The surface this nanobody covers joins two kinds of ground. Helix faces offer small alanines beside a tryptophan, a phenylalanine and asparagines, and neighboring loops add charged and aromatic residues. The target is a coiled-coil protein from Legionellales. Structures and effects alike are computed, not measured: each effect comes from comparing a model's predictions for the interfaces. Residues are numbered sequentially along each chain.

Target sequence: MPDRINVEKIITLHKNSITLWKASGIVHQYEKLYRLVEENHAFNYQLWHAEDRARRDDQGYEFVYQAKREIDRFNQLRNNRMEAMDAWLFNELQPADYHTCPVHSESPGMIIDRLSILSLKSYHMELQTKREDVVEEHRKNCTHKLATINQQLEQLAQCFKELLEEVKAQKRTFRIYHQFKMYNDPNLNPELYCRQ

Parent sequence of the binder at the start: QVQLVESGGGLVQAGGSLRLSCAASGFTGGIILMRWYRQAPGKEREWVAAIIVSIDMTYYADSVKGRFTISRDNAKNTVYLQMNSLKPEDTAVYYCNVLYRGPSGPTEQYWGQGTQVTVSA

On the target, the helices supply L36, N80, R81, E83, A84, A87, W88, F90 and N91; the loops supply M1, P2, K32, Q94, Y98, R175, I176, Y177 and H178. The binder's CDR2 lies mainly over A84, A87 and W88, its R35 and Y59 reach N91, and its CDR3 meets F90 and the loop from R175 to H178.

The first mutant carries R101Y and T107N, both in CDR3. In the parent sequence, the R101 side chain hydrogen-bonds to H178 and to the backbone of I176, and lies against H178. T107 makes only slight contact with Y98, R175 and I176. Before I put R101Y plus T107N on the order sheet, tell me: does the pair hurt predicted binding to the target?

Result: No, it's essentially neutral by prediction, and the parent sequence stays. Y101 rests against I176, Y177 and H178, while N107 touches R175 and I176 and its side chain bonds to the I176 backbone. Added aromatic contact may offset the lost arginine bonds.

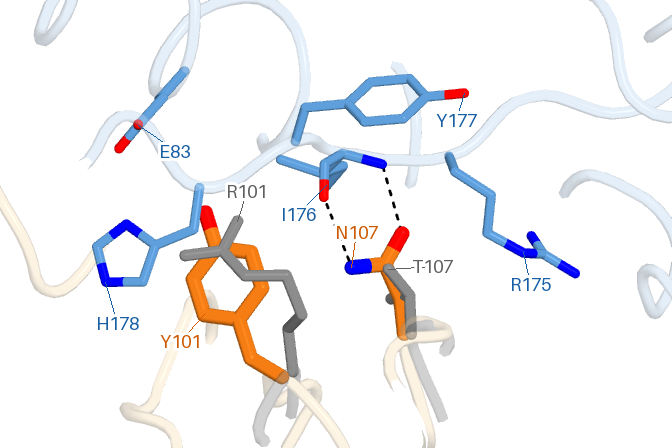
R101Y and T107N near target residues E83, R175, I176, Y177 and H178, with the old side chains gray, the new ones orange and the target's residues blue. In every panel, a dashed line is a polar contact in that particular model; the text counts only contacts that most of the models share.

Next come I32E in CDR1 and Y59V in CDR2. I32 sits against A87 and I176 of the target; Y59 lies against W88 and N91 and hydrogen-bonds to N91. Is this binder a worse predicted binder after I32E and Y59V than the parent sequence is?

Result: Yes, it is predicted to bind worse, so neither mutation is kept. E32 still meets I176 but comes close to E83, and V59 keeps only W88. W47 gains a hydrogen bond to N91. Placing a negative charge near another is a likely cost, though the loss of tyrosine's polar group may matter too.

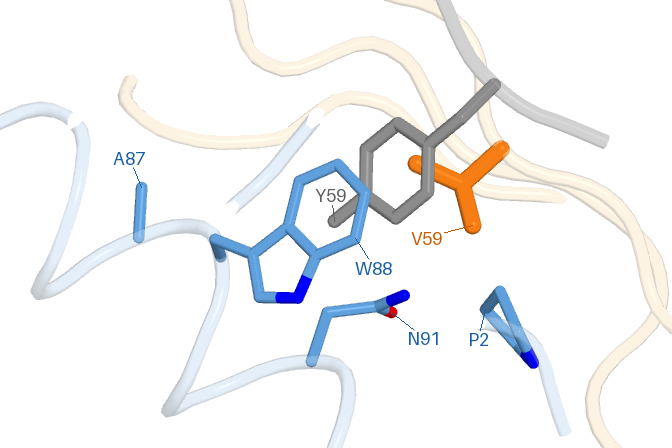
Y59V near target residues P2, A87, W88 and N91.

This mutant combines G30P in CDR1 with I55V in CDR2. G30 has no steady contact with the target, and I55 lies against L36 and A84. Choose one label for the predicted effect of G30P plus I55V: beneficial, detrimental, or neutral.

Result: Beneficial, by prediction. P30 and V55 are carried forward into a new parent sequence. V55 keeps L36 and A84 and adds R81, while P30 still touches nothing steadily. Elsewhere, I32 trades A87 for E83, P106 leaves Y98, and R101 forms a salt bridge with E83. That pairing of opposite charges may contribute, but the two mutations can't be credited separately.

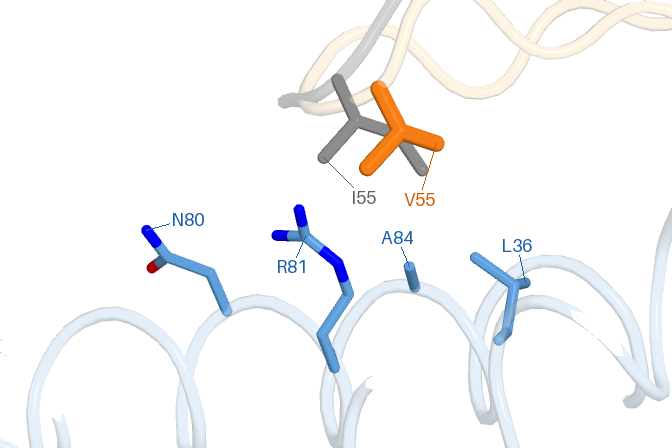
I55V near target residues L36, N80, R81 and A84.

Now R35K in CDR1 joins A50V in CDR2. R35 hydrogen-bonds to N91 and lies against it; A50 only grazes the same residue. Before I put R35K plus A50V on the order sheet, tell me: does it hurt predicted binding?

Result: Yes, predicted binding suffers badly, and the parent sequence stands. K35 keeps the hydrogen bond but not the packing, and V50 now presses against N91, which W47 no longer contacts. Valine's extra size may crowd this spot, but the contacts alone don't account for so large a drop.

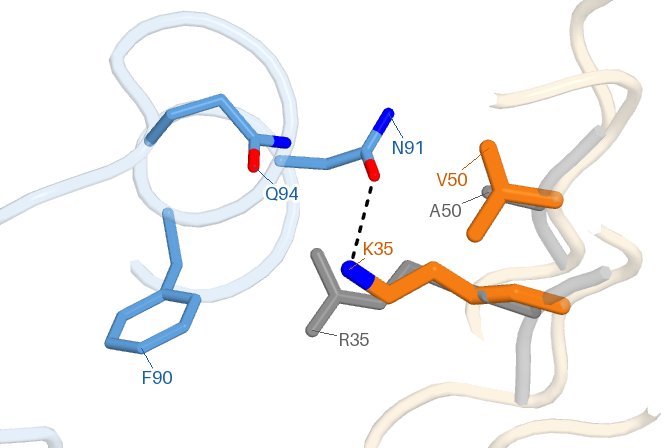
R35K and A50V near target residues F90, N91 and Q94.

Three mutations arrive together: A50T and T58Y in CDR2, and T107Q in CDR3. A50 grazes N91. T58 and T107 use their backbones to hydrogen-bond to K32 and R175 respectively, and T107 also rests against I176. Is this a worse predicted binder after A50T, T58Y and T107Q than the parent sequence is?

Result: Yes, it is predicted to bind worse, and nothing is carried forward. T50 gains a hydrogen bond to N91, and Q107 touches F90, R175 and I176 while its side chain bonds to the backbones of F174 and I176. However, Y58 has no steady contact, W47 leaves N91, and I52 leaves A87. Bulkier side chains in CDR2 may disturb their neighbors, though the three effects can't be separated.

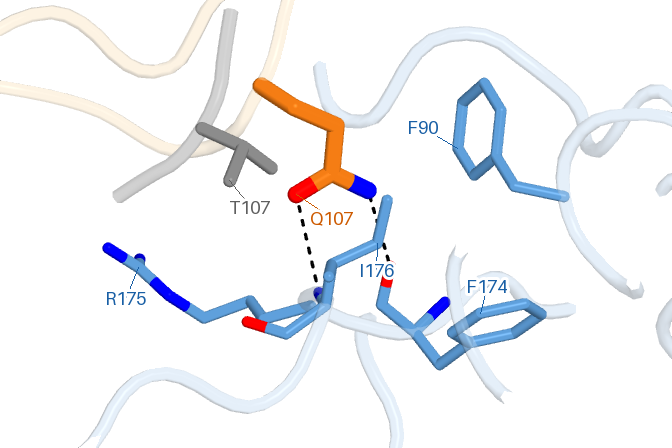
T107Q near target residues F90, F174, R175 and I176.

P106G and T107N are neighbors in CDR3. P106 lies against R175 and Y177; T107 contacts I176 and hydrogen-bonds to R175 through its backbone. Choose one label for the predicted effect of P106G plus T107N: beneficial, detrimental, or neutral.

Result: Neutral, by prediction, so the parent sequence is unchanged. G106 makes only passing contact with Y98 and R175, and N107 keeps I176 but loses the bond to R175. I32 and R101 both leave E83, and Q109 leaves F90, while R101's side chain gains a bond to the I176 backbone. The contacts don't explain why so many losses cost so little.

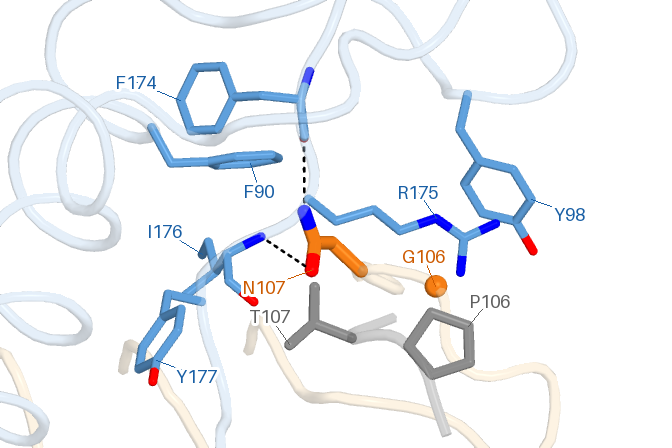
T107N and P106G near target residues F90, Y98, F174, R175, I176 and Y177.

T107I and Q109Y also fall in CDR3. T107 has the I176 contact and backbone bond to R175 just described, and Q109 lies against F90. Before I put T107I plus Q109Y on the order sheet, tell me: does it hurt predicted binding?

Result: Yes, predicted binding suffers, and both mutations are dropped. I107 retains only I176, Y109 finds no steady partner, and I32 leaves E83. The previous mutant lost these same contacts without a predicted penalty, so they don't explain the decline. Tyrosine's bulk at 109 is one possible cause.

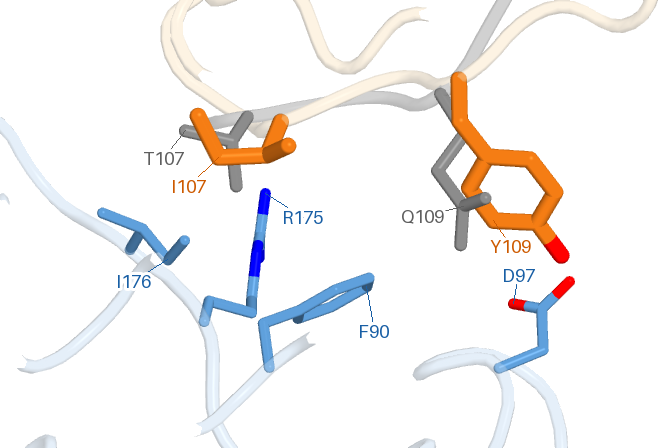
T107I and Q109Y near target residues F90, D97, R175 and I176.

Larger aromatics enter CDR3 with L99W and P106Y. L99 sits against F90, and P106 against R175 and Y177. Is this a worse predicted binder after L99W and P106Y than the parent sequence is?

Result: Yes, it is predicted to bind far worse, and the parent sequence stays. W99 still meets F90, Y106 keeps R175 but loses Y177, and Q109 leaves F90. The added bulk probably fits poorly, though which side chain does the damage is unresolved.

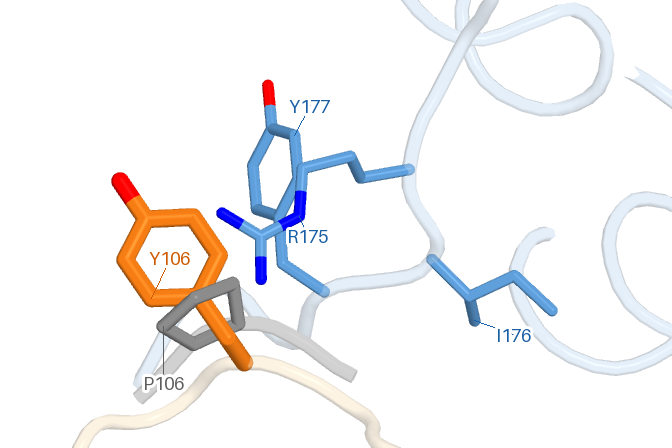
P106Y near target residues R175, I176 and Y177.

R35F and Y59A change two residues that meet N91. R35 hydrogen-bonds to N91 and lies against it. Y59 also bonds to N91, bonds through its side chain to the W88 backbone, and rests against both residues. Choose one label for the predicted effect of R35F plus Y59A: beneficial, detrimental, or neutral.

Result: Detrimental, by a large predicted margin; neither is kept. The model gives no dependable placement of the mutant, so new contacts can't be read. Neither phenylalanine nor alanine has a side chain able to replace the lost hydrogen bonds, a likely part of the problem.

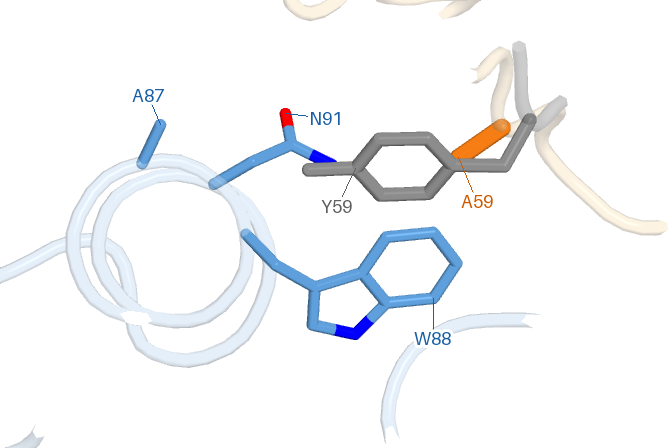
Y59A near target residues A87, W88 and N91.

I32Y in CDR1 is paired with S54A in CDR2. I32 lies against E83, while S54 grazes N80 and A84. Before I put I32Y plus S54A on the order sheet, tell me: does it hurt predicted binding?

Result: No, it's essentially neutral by prediction, and the parent sequence remains. Y32 meets both E83 and I176, and A54 hydrogen-bonds to N80 through its backbone. P30 reaches H178, but R101 loses its salt bridge with E83. The extra aromatic contact may compensate for that charge pairing.

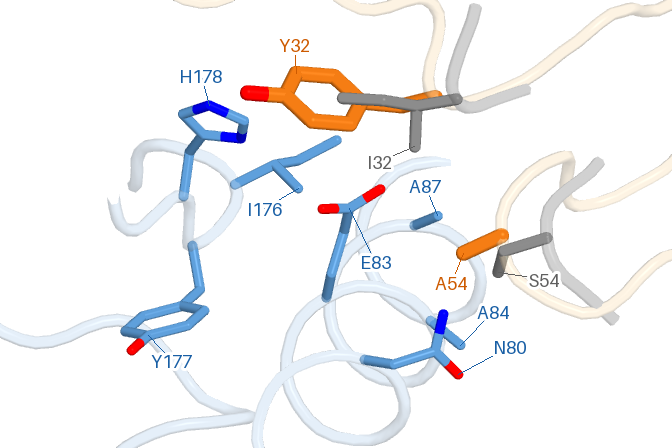
I32Y and S54A near target residues N80, E83, A84, A87, I176, Y177 and H178.

The next mutant has S54V in CDR2 with S104D and T107N in CDR3. S54 grazes N80 and A84, S104 has no steady contact, and T107 touches I176 and bonds to R175 through its backbone. Is this a worse predicted binder after S54V, S104D and T107N than the parent sequence is?

Result: No, it is predicted to bind better. V54, D104 and N107 all join the parent sequence. V54 lies against N80, E83 and A84; D104 still has no steady partner; N107 keeps I176 but not the R175 bond. W47 reaches P2, and R101 gains a side-chain bond to the I176 backbone. Valine's larger nonpolar surface is a plausible help, but no mutant isolates it.

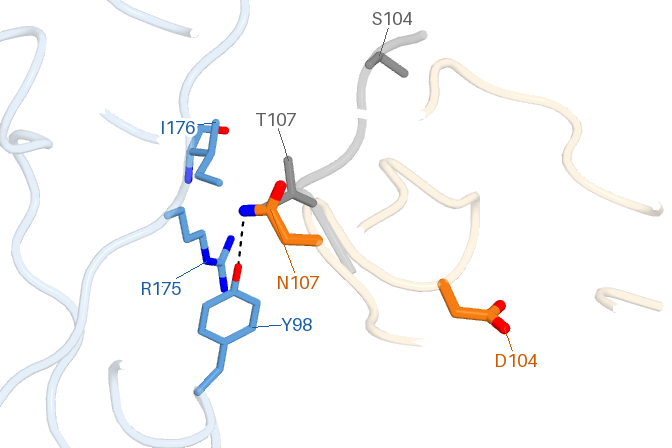
T107N and S104D near target residues Y98, R175 and I176.

R101K and P106L return to CDR3. R101 has a salt bridge with E83, a side-chain bond to the I176 backbone and contact with H178; P106 only grazes R175. Choose one label for the predicted effect of R101K plus P106L: beneficial, detrimental, or neutral.

Result: Neutral, by prediction, with no change to the parent sequence. K101 keeps only H178, while L106 lies against Y98 and R175. N107 gains a backbone bond to Y98. Leucine's nonpolar contact may balance the lost polar ones.

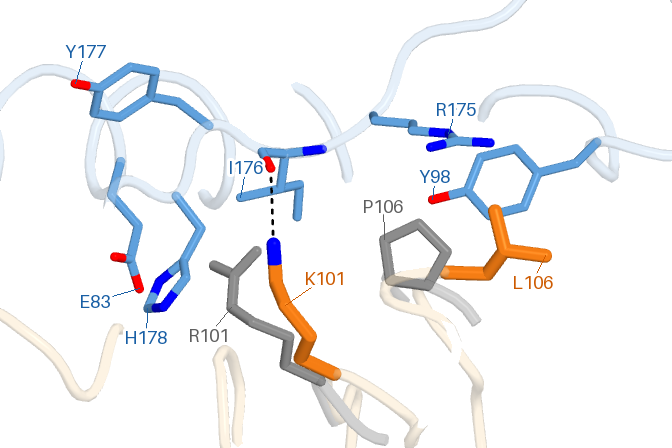
R101K and P106L near target residues E83, Y98, R175, I176, Y177 and H178.

M57Y in CDR2 comes with N107Q in CDR3. M57 rests against K32, L36 and W88, and N107 against I176. Before I put M57Y plus N107Q on the order sheet, tell me: does it hurt predicted binding?

Result: No, it's essentially neutral by prediction; the parent sequence stays. Y57 gives up L36 but bonds through its side chain to the K32 backbone. Q107 touches F90 and bonds to the backbones of F174 and I176. Against this, W47 leaves P2 and T58 loses its bond to K32. New polar contacts may roughly offset the losses.

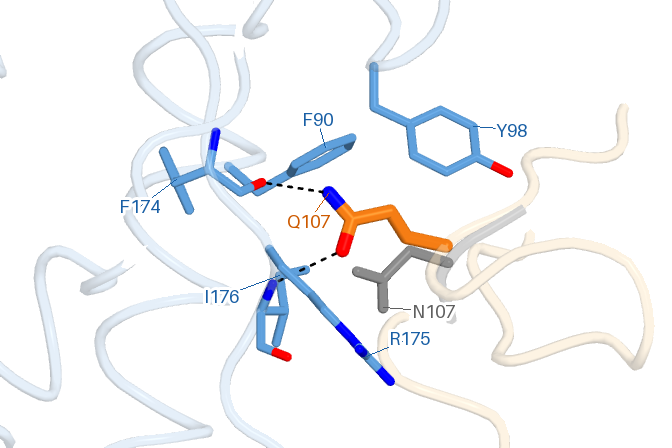
N107Q near target residues F90, Y98, F174, R175 and I176.

M57E puts a charge in CDR2, alongside P106G in CDR3. M57 again lies against K32, L36 and W88, and P106 grazes R175. Is this a worse predicted binder after M57E and P106G than the parent sequence is?

Result: No, it is predicted to bind about the same, so neither is carried forward. E57 has no steady contact, and G106 brushes R175, I176 and Y177. D104 forms a salt bridge with R175, and N107 bonds to R175 through its backbone, but Y59 loses its bond to N91. The new charge pairing may offset what CDR2 gives up.

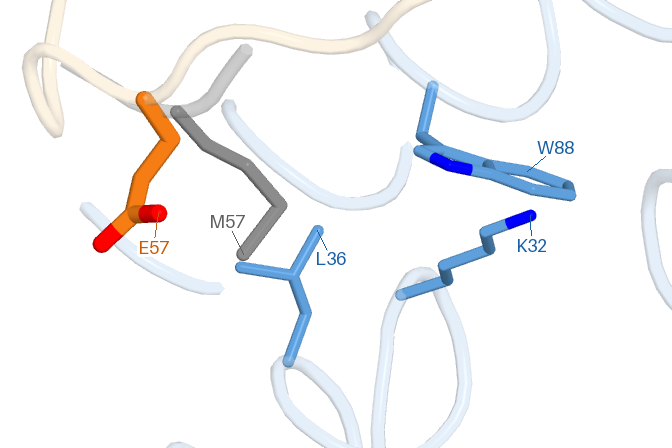
M57E near target residues K32, L36 and W88.

Y100T and P106G are both in CDR3. Y100 has no steady contact with the target, and P106 grazes R175. Choose one label for the predicted effect of Y100T plus P106G: beneficial, detrimental, or neutral.

Result: Beneficial, by prediction. T100 and G106 enter the parent sequence. T100 still touches nothing steadily, and G106 brushes R175, I176 and Y177. D104 pairs with R175, N107 bonds to R175 through its backbone, and R35 packs against N91. The opposite charges of D104 and R175 may help, but the same pairing appeared in the preceding neutral mutant, so it isn't a full explanation.

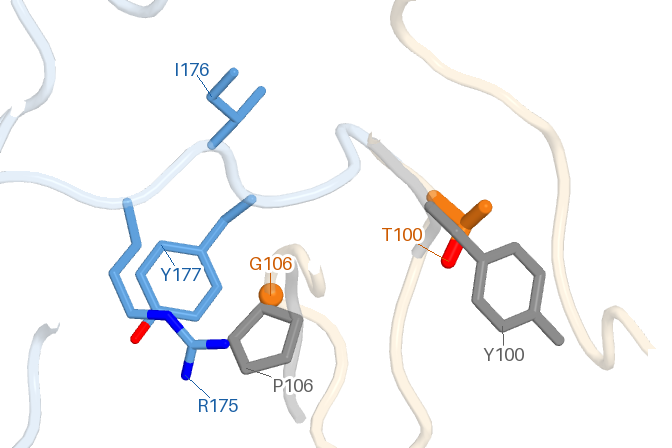
P106G and Y100T near target residues R175, I176 and Y177.

T58D in CDR2 is tried with N107W in CDR3. T58 bonds to K32 through its backbone. N107 bonds to R175 through its backbone and to the I176 backbone through its side chain, and lies against I176. Before I put T58D plus N107W on the order sheet, tell me: does it hurt predicted binding?

Result: No, it's essentially neutral by prediction, and the parent sequence holds. D58 keeps the backbone bond, while W107 lies against F90, Y98, F174 and R175. R35 loses its packing on N91. Broad aromatic contact may replace asparagine's polar contacts without improving on them.

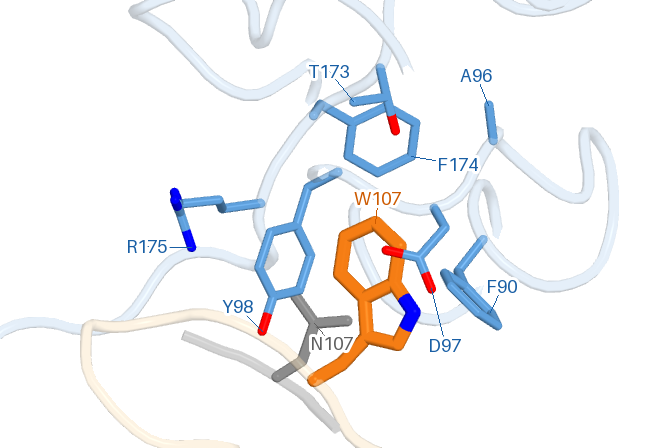
N107W near target residues F90, A96, D97, Y98, T173, F174 and R175.

R101Y and N107D change two CDR3 contact residues. R101 pairs with E83, bonds through its side chain to the I176 backbone and touches H178; N107 has the R175 and I176 contacts just described. Is this a worse predicted binder after R101Y and N107D than the parent sequence is?

Result: No, it is predicted to bind about the same, and the parent sequence is kept. Y101 hydrogen-bonds to E83 and lies against E83, I176, Y177 and H178. D107 adds a salt bridge with R175 and keeps the I176 contacts. These gains look favorable, yet the contacts don't show why they bring no predicted advantage.

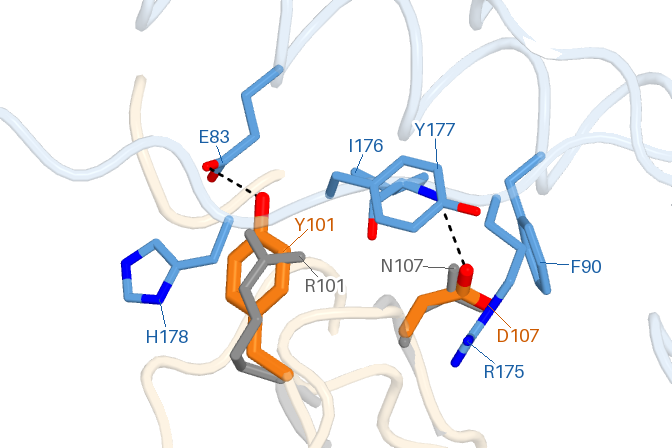
R101Y and N107D near target residues E83, F90, R175, I176, Y177 and H178.

The overall best is therefore the parent sequence carrying G30P, S54V, I55V, Y100T, S104D, P106G and T107N. It is predicted to bind far better than the starting sequence, with a confidently modelled interface.

Best binder sequence: QVQLVESGGGLVQAGGSLRLSCAASGFTGPIILMRWYRQAPGKEREWVAAIIVVVDMTYYADSVKGRFTISRDNAKNTVYLQMNSLKPEDTAVYYCNVLTRGPDGGNEQYWGQGTQVTVSA

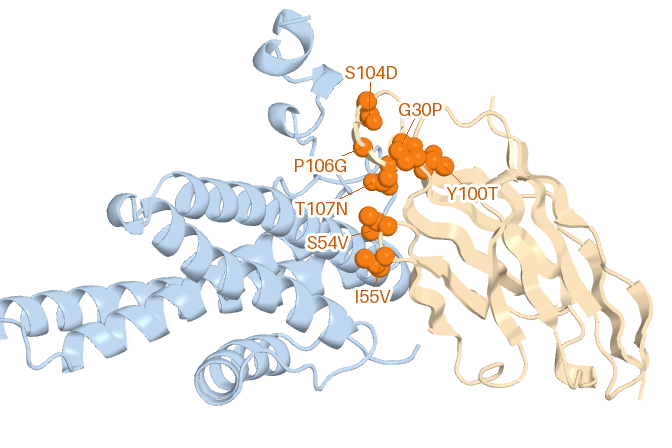
The whole final complex, with the target pale blue, the binder pale orange and the side chains that differ from the start shown as orange spheres.

What does this target want from a binder? Around N91 and W88, the predictions favor keeping R35 and Y59, which combine polar groups with packing. Every mutant that changed either one fell, though always with a second mutation. Position 50 seems to want a small residue: valine and threonine both appeared in weakened mutants. Over A84, the predictions favor compact nonpolar side chains, with valine at 54 and 55. Position 57 is more forgiving, since methionine, tyrosine and glutamate came out alike in their pairings.

At 32, avoid a negative charge near E83; isoleucine and tyrosine both appear acceptable. In CDR3, leucine at 99 suits F90, and the combined change to tryptophan at 99 and tyrosine at 106 is best avoided. Glycine at 106 is tolerated and belongs to one improved pair. Position 101 accepts arginine, lysine or tyrosine, so no single contact there looks essential. Position 107 accepts asparagine, aspartate or tryptophan; glutamine gave mixed results in different company, and isoleucine appeared only in a weakened pair. An acid at 104 can pair with R175, a reasonable feature to keep, though its own contribution remains untested.